Researcher: The target is a DUF3303 domain-containing protein from Nitrososphaerota, with this sequence: MAQDSGYFLFSVTAVHSPESCPLNNNDSKQIFLHLDSKIKKNLKTFDIKRLVEFYVSVLEHQWTLIFEAKNAHDIEKLCIEIGMSKYNTIKIVPLNRFDIVIKKLRTEQKQALES

The starting minibinder is: SRTVRLRLTPEQAYDFVRRYFPGLDDDDRRLARRFLEDVEEARRRGDVTLYVELTERDDGTARLILEAVQDDGLGNIEIQYLQIDASRDAFTLQ

Co-folded model of the target and the binder:
């Protein structure tokens, strides 16, 4: 269900090898240290409404970000611009809020019982 | 700079990666393998559209992007991609 502006939630998963981890690779470390500032500087440039969350899993060598944006391509352009894609594979996945999904399922179940 | 973007069949995408795989360093090879595994998993869920994009820059560098796009059936898309940066000469091998 789109808002008036057409913004949706997306998860971004960035996965690197142990050898590419910021803890073990200096070039990757410099990219990582500047990610937050580069994201904030570039949100409006790529028509991304906001960065919702940014989490890191050391053991899985993985970063997880949540963005509010119009589409996945705008997020892809941001990730390329800020250098995040140099040492990571990137997956950008549209998300739906649980409460919206469960509401739809409950409505569909009610309609099926009333037929 | 110059950019070329092509839509590929799955066979063409695998052949493209296979041609470049021996020339990749260990990090790029691991990322490429991960990307292919993720694409195979996505294809089990439905049709995937594959693209390759090559950007050649005047300073002798080049950027290769392998991209997989999948429609979620709800008006959005899922994107998975791999970026490889190298000298332009690395991407002119026959």

Modeller: The structures and binding effects may be plausible, but all are computed rather than measured.

Researcher: The first candidate is F35->D/Y81->D in the binder. Helical F35 grazes target T89, while Y81, on strand 4, lies against target E76, I80, S85 and I90, hydrogen bonding to S85 and the I90 backbone. What happens?

Modeller: The modelled interface deteriorates sharply, with no reliable binding pose. Aspartate cannot cover those isoleucines as a ring does, and at 81 it would probably be repelled by target E76.

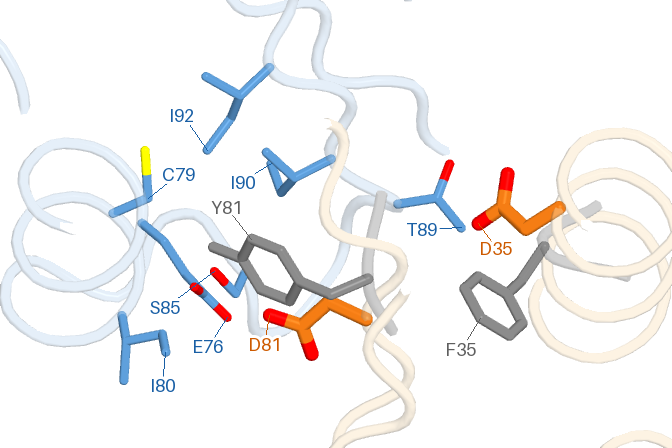
Binder Y81->D/F35->D on the parent's pose near target E76, I80 and T89, with old side chains gray, new ones orange and target residues blue. Throughout, dashed lines are the polar contacts of just the one model drawn; the text follows the consensus of the predictions, so the two can differ.

Researcher: What about F35->A/I77->L? I77, on strand 4, rests against target H73.

Modeller: This is predicted to be very damaging, and the binder finds no convincing placement. The modest contacts involved don't explain that, though F35 may support the binder's own fold.

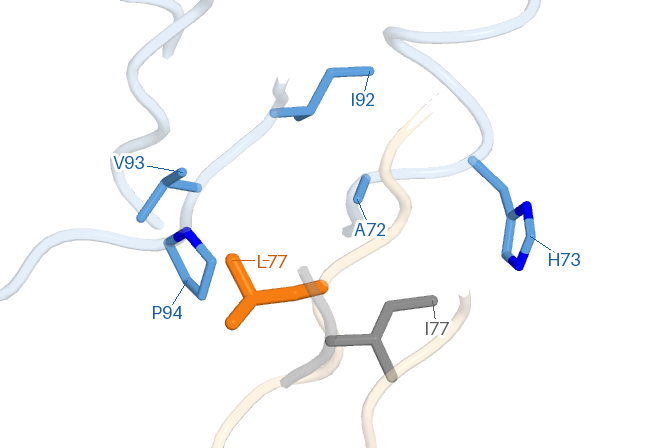
Binder I77->L on the parent's pose, near target A72, H73 and P94.

Researcher: And I77->F/Q83->L? Q83, further along that strand, touches target S85.

Modeller: The modelled interface improves, making this the parent. F77 only brushes target F10, A72, I92 and P94, but L83 reaches target I80 as well as S85, and binder N76 meets target F10. Extra nonpolar contact may outweigh losing the salt bridge from binder R30 to target E19.

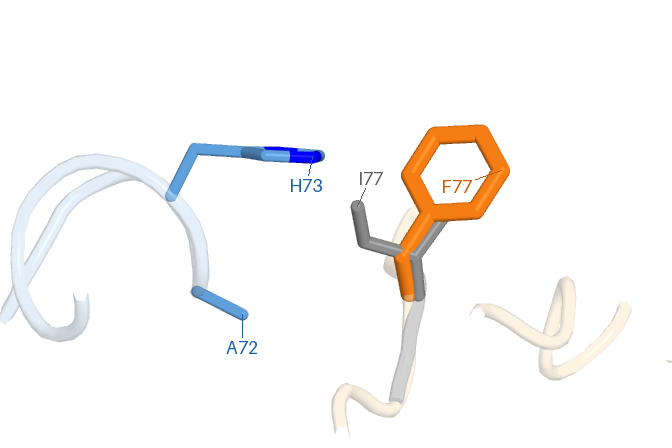
Binder I77->F beside target A72 and H73.

Researcher: Next is L74->Q/I79->Q/Q80->N. Loop residue L74 skims target N96. On strand 4, I79 sits against target A72 and H73 and pairs backbones with I92, while Q80 touches target K91.

Modeller: The combination is predicted to be very harmful, leaving no dependable pose. A polar group at 79 may be costly to bury beside the paired strands.

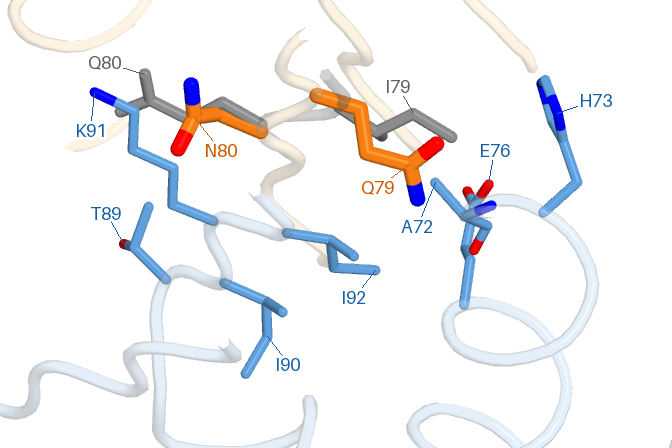
Binder I79->Q/Q80->N on the parent's pose, near target A72, H73, K91 and I92.

Researcher: How does R63->Y/L83->Q fare? R63, on strand 3, only just reaches target I80, which L83 contacts along with S85.

Modeller: It is predicted to be tolerated, without gain, so the parent stays. Y63 settles against target I80 while Q83 keeps only S85, so one nonpolar contact may simply replace another.

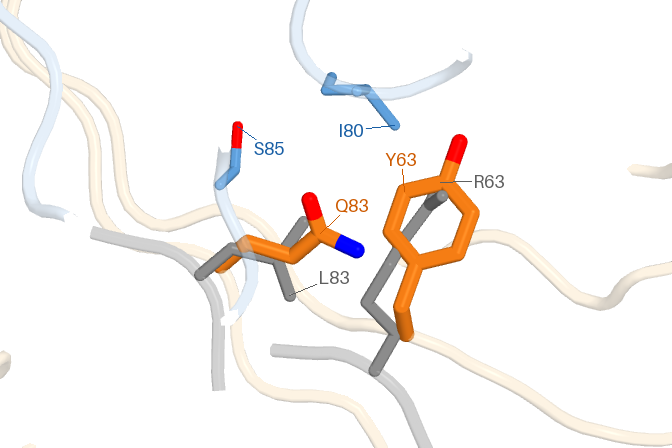
Binder L83->Q/R63->Y beside target I80 and S85.

Researcher: Suppose R63->Y comes with L74->F, at the loop position skimming target N96?

Modeller: The modelled interaction gets stronger, and both substitutions carry forward. Y63 covers target I80, F74 lies against target N96, V101 and K104, and binder R30 regains its salt bridge. The larger ring plausibly reaches valine and the lysine's hydrocarbon stem, though neither substitution is tested alone.

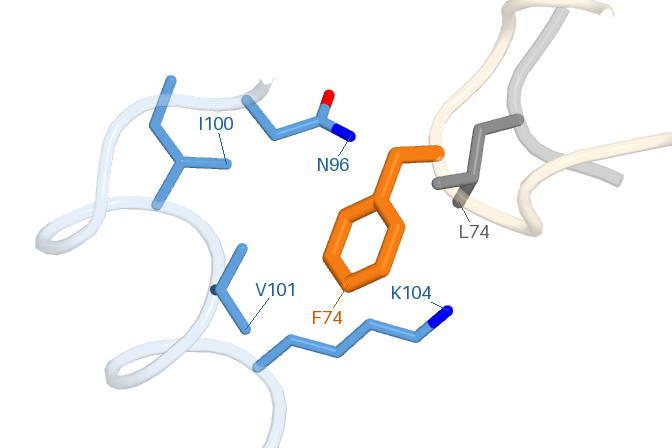
Binder L74->F among target N96, I100, V101 and K104.

Researcher: What of E78->D/I79->T/R88->A? E78 touches target V93, I79 touches target A72 and H73, and loop residue R88 has no lasting contact.

Modeller: The modelled interaction gets much weaker. D78 still meets V93 and A88 stays clear. T79 keeps the backbone bond to target I92 but loses A72 and H73, suggesting that strand pairing needs side-chain support.

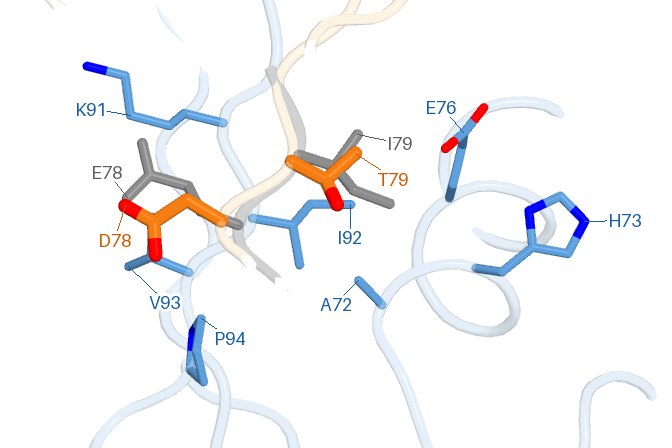
Binder I79->T/E78->D near target A72, H73, I92 and V93.

Researcher: And I65->V/L83->Q? I65, on strand 3, and L83 both lean on target I80.

Modeller: These are predicted to be harmless, but the parent stands. The shorter V65 only grazes target E76 and I80, while Q83 holds I80 and S85. With binder Y63 and Y81 nearby, that patch probably has coverage to spare.

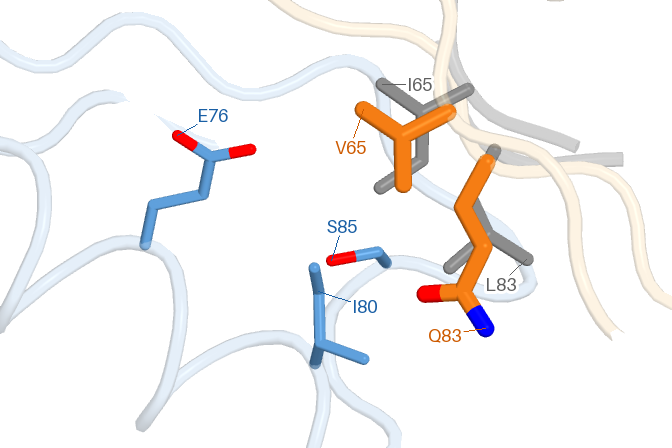
Binder L83->Q/I65->V beside target E76, I80 and S85.

Researcher: Consider L31->Y/E78->D/L82->P. Helical L31 nestles against target Y87, N88 and T89, E78 meets target V93, and L82 brushes T89.

Modeller: The modelled interface deteriorates severely, and no credible pose emerges. Proline lacks a backbone NH and may distort strand 4, while tyrosine could crowd the target loop.

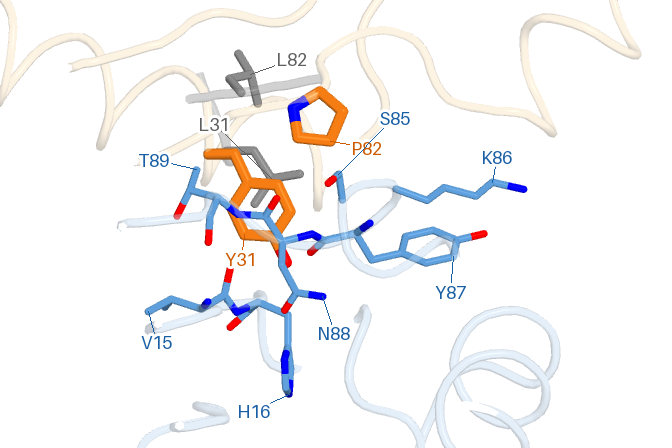
Binder L31->Y/L82->P on the parent's pose, near target Y87, N88 and T89.

Researcher: What does E67->V/F74->D do? E67, on strand 3, sits near the like-charged target E76, and F74 covers target N96, V101 and K104.

Modeller: The pair is predicted to be highly damaging, with the binder's position left uncertain. Any relief of charge repulsion may be outweighed by losing the ring against V101.

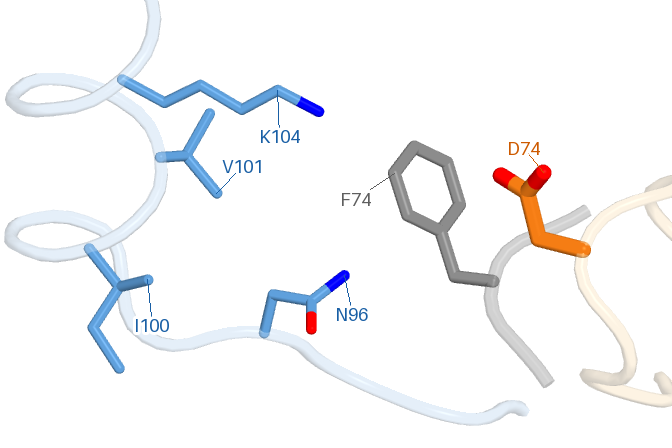
Binder F74->D near target N96, V101 and K104.

Researcher: Now D27->N/F74->W/I79->W. Helical D27 hydrogen bonds to target S20, F74 covers the V101 patch, and I79 meets target A72 and H73.

Modeller: The modelled interaction gets weaker. All keep their partners, N27 adds target K86 and Y87, and W79 packs on target E76 and I92, hydrogen bonding to E76. However, binder R30 loses its salt bridge. The added bulk may strain the fit, but the contacts give no clear answer.

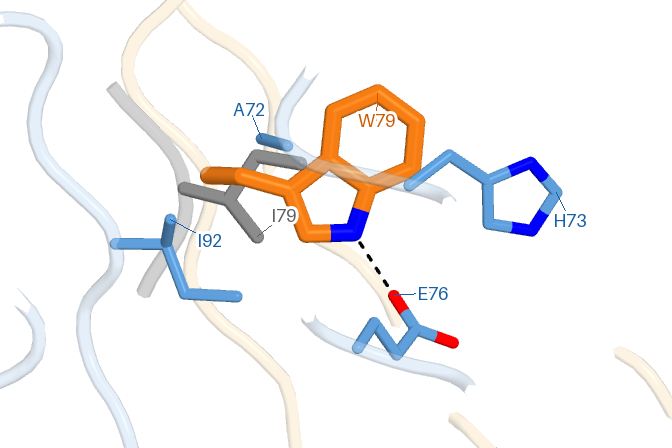
Binder I79->W beside target A72, H73, E76 and I92.

Researcher: How about I65->L/F77->Y/L83->S? I65 and L83 contact target I80, and F77 lightly touches target F10, A72, I92 and P94.

Modeller: The modelled interface is about unchanged, and so the parent remains. Y77 makes the same light contacts, while L65 and S83 merely graze I80. These positions seem forgiving.

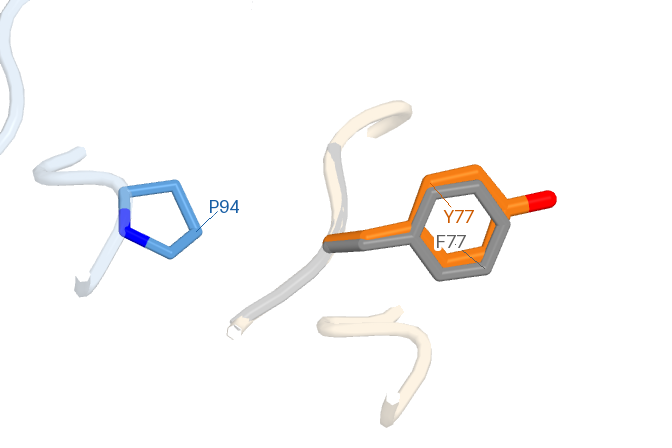
Binder F77->Y beside target P94.

Researcher: And Q80->T/R88->V? Q80 lies along target K91, and R88 has no steady partner.

Modeller: This is predicted to be tolerated, and is not carried forward. T80 skims target T89, I90 and K91, and V88 stays clear. A new salt bridge from binder D38 to target K91 may offset the looser packing.

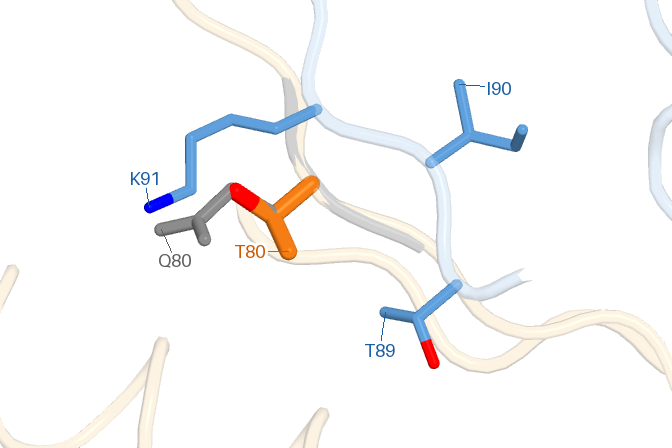
Binder Q80->T near target T89, I90 and K91.

Researcher: What follows from D72->S/I79->S? Loop residue D72 touches target P94 and hydrogen bonds to N96, while I79 packs beside the paired strands.

Modeller: The modelled interface deteriorates greatly, and the binder shifts. S72 loses contact, S79 loses the backbone bond to target I92, and the binder helix lets go of target V15, E19 and S20. Serines are probably too small to anchor this stretch.

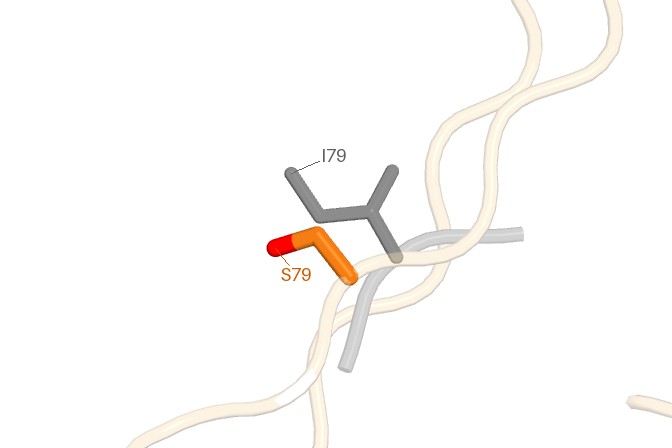
Binder I79->S, with the parent laid onto the candidate's pose.

Researcher: Then Y63->E/I79->F? Y63 covers target I80, and I79 sits against target A72 and H73.

Modeller: They are predicted to be severely harmful, with no trustworthy pose. Glutamate is a poor partner for isoleucine, and a rigid ring may fit badly at 79. Either could be responsible.

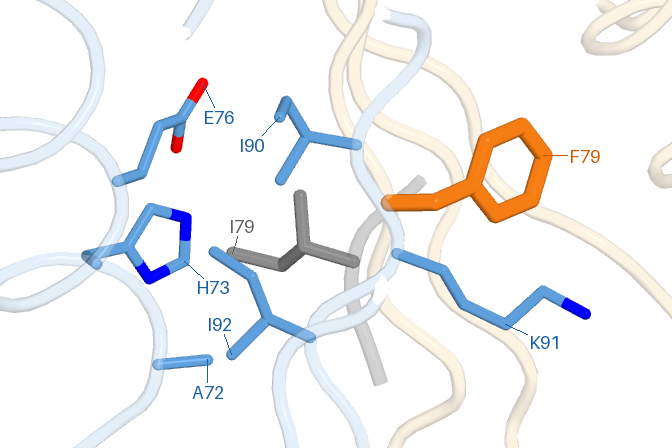
Binder I79->F on the parent's pose, near target A72, H73 and I92.

Researcher: Take E67->H/I79->M/Y81->R. E67 is near target E76, while I79 and Y81 pair backbones with target I92 and I90 respectively.

Modeller: The modelled interaction gets far weaker, and the strand slips. R81 takes over the old site of I79, bonding to target I92 and forming a salt bridge with E76. M79 only brushes target V93 and P94, and H67 has no steady partner. The new charge pair apparently cannot repay the lost register and helix contacts.

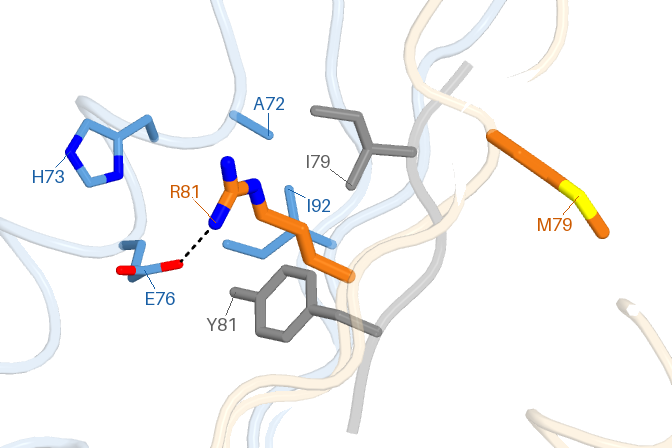
Binder Y81->R/I79->M near target A72, H73, E76 and I92, with the parent laid onto the candidate's pose.

Researcher: What about F77->I/L82->I/L83->Q? F77 brushes the area around target P94, L82 grazes target T89, and L83 contacts target I80 and S85.

Modeller: This is predicted to be advantageous and becomes the parent. I77 returns to target H73, Q83 keeps S85, I82 sits firmly on T89, and binder I79 gains target E76. Beta-branched isoleucines favor strands and may steady this one. Evidently the earlier F77 and L83 are dispensable in this background.

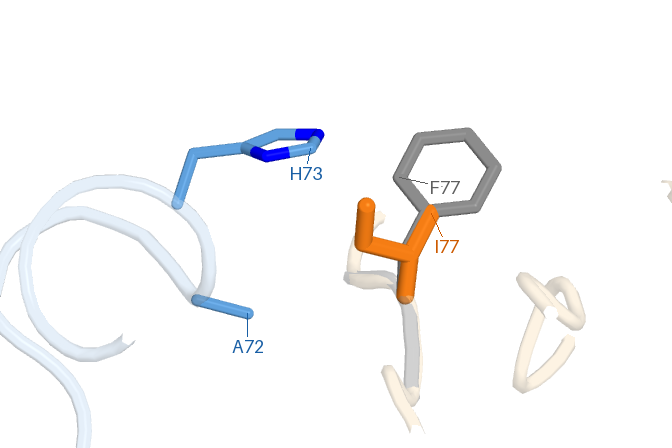
Binder F77->I beside target A72 and H73.

Researcher: And D38->M/I82->L? Helical D38 just reaches target T89, where I82 rests.

Modeller: The modelled interface deteriorates, so the parent is kept. M38 makes no lasting contact, L82 only grazes T89, and binder L31 loses target Y87, N88 and T89. That fits a preference for isoleucine at 82, although M38 may share the blame.

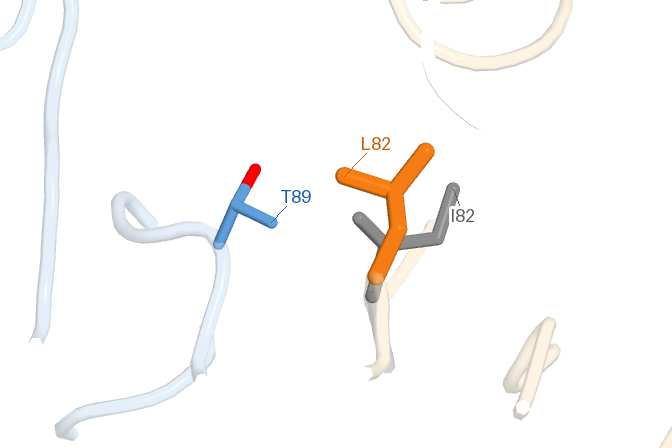
Binder I82->L beside target T89.

Researcher: Which design comes out best overall?

Modeller: The one carrying R63->Y/L74->F/L82->I, whose modelled interface improves greatly on the start: SRTVRLRLTPEQAYDFVRRYFPGLDDDDRRLARRFLEDVEEARRRGDVTLYVELTERDDGTAYLILEAVQDDGFGNIEIQYIQIDASRDAFTLQ

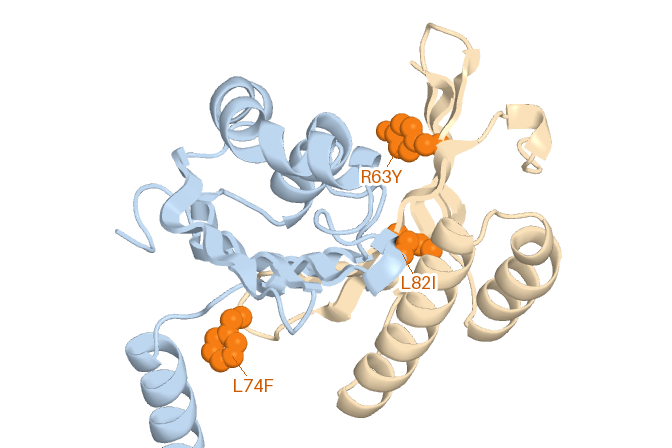
The final complex, with the target pale blue, the binder pale orange and side chains that differ from the start as orange spheres.

Researcher: What does this target want from a binder?

Modeller: The predictions favor a strand paired with target I90 and I92, with isoleucine at binder 79 against target A72 and H73, and tyrosine at 81 over target I80 and S85. Around it, they favor an aromatic ring at 74 against target V101 and K104, tyrosine at 63 on target I80, and isoleucine at 82 on target T89. On the binder helix, L31 and R34 supply packing, while D27 and R30 make polar bonds to target S20 and E19. Binder positions 65, 80, 83 and 88 appear more permissive.

The predictions disfavor smaller, polar or bulkier replacements for binder I79, charges at 81, acids at 63 or 74, and proline in the pairing strand. Since substitutions always come in groups here, these individual preferences remain inferences.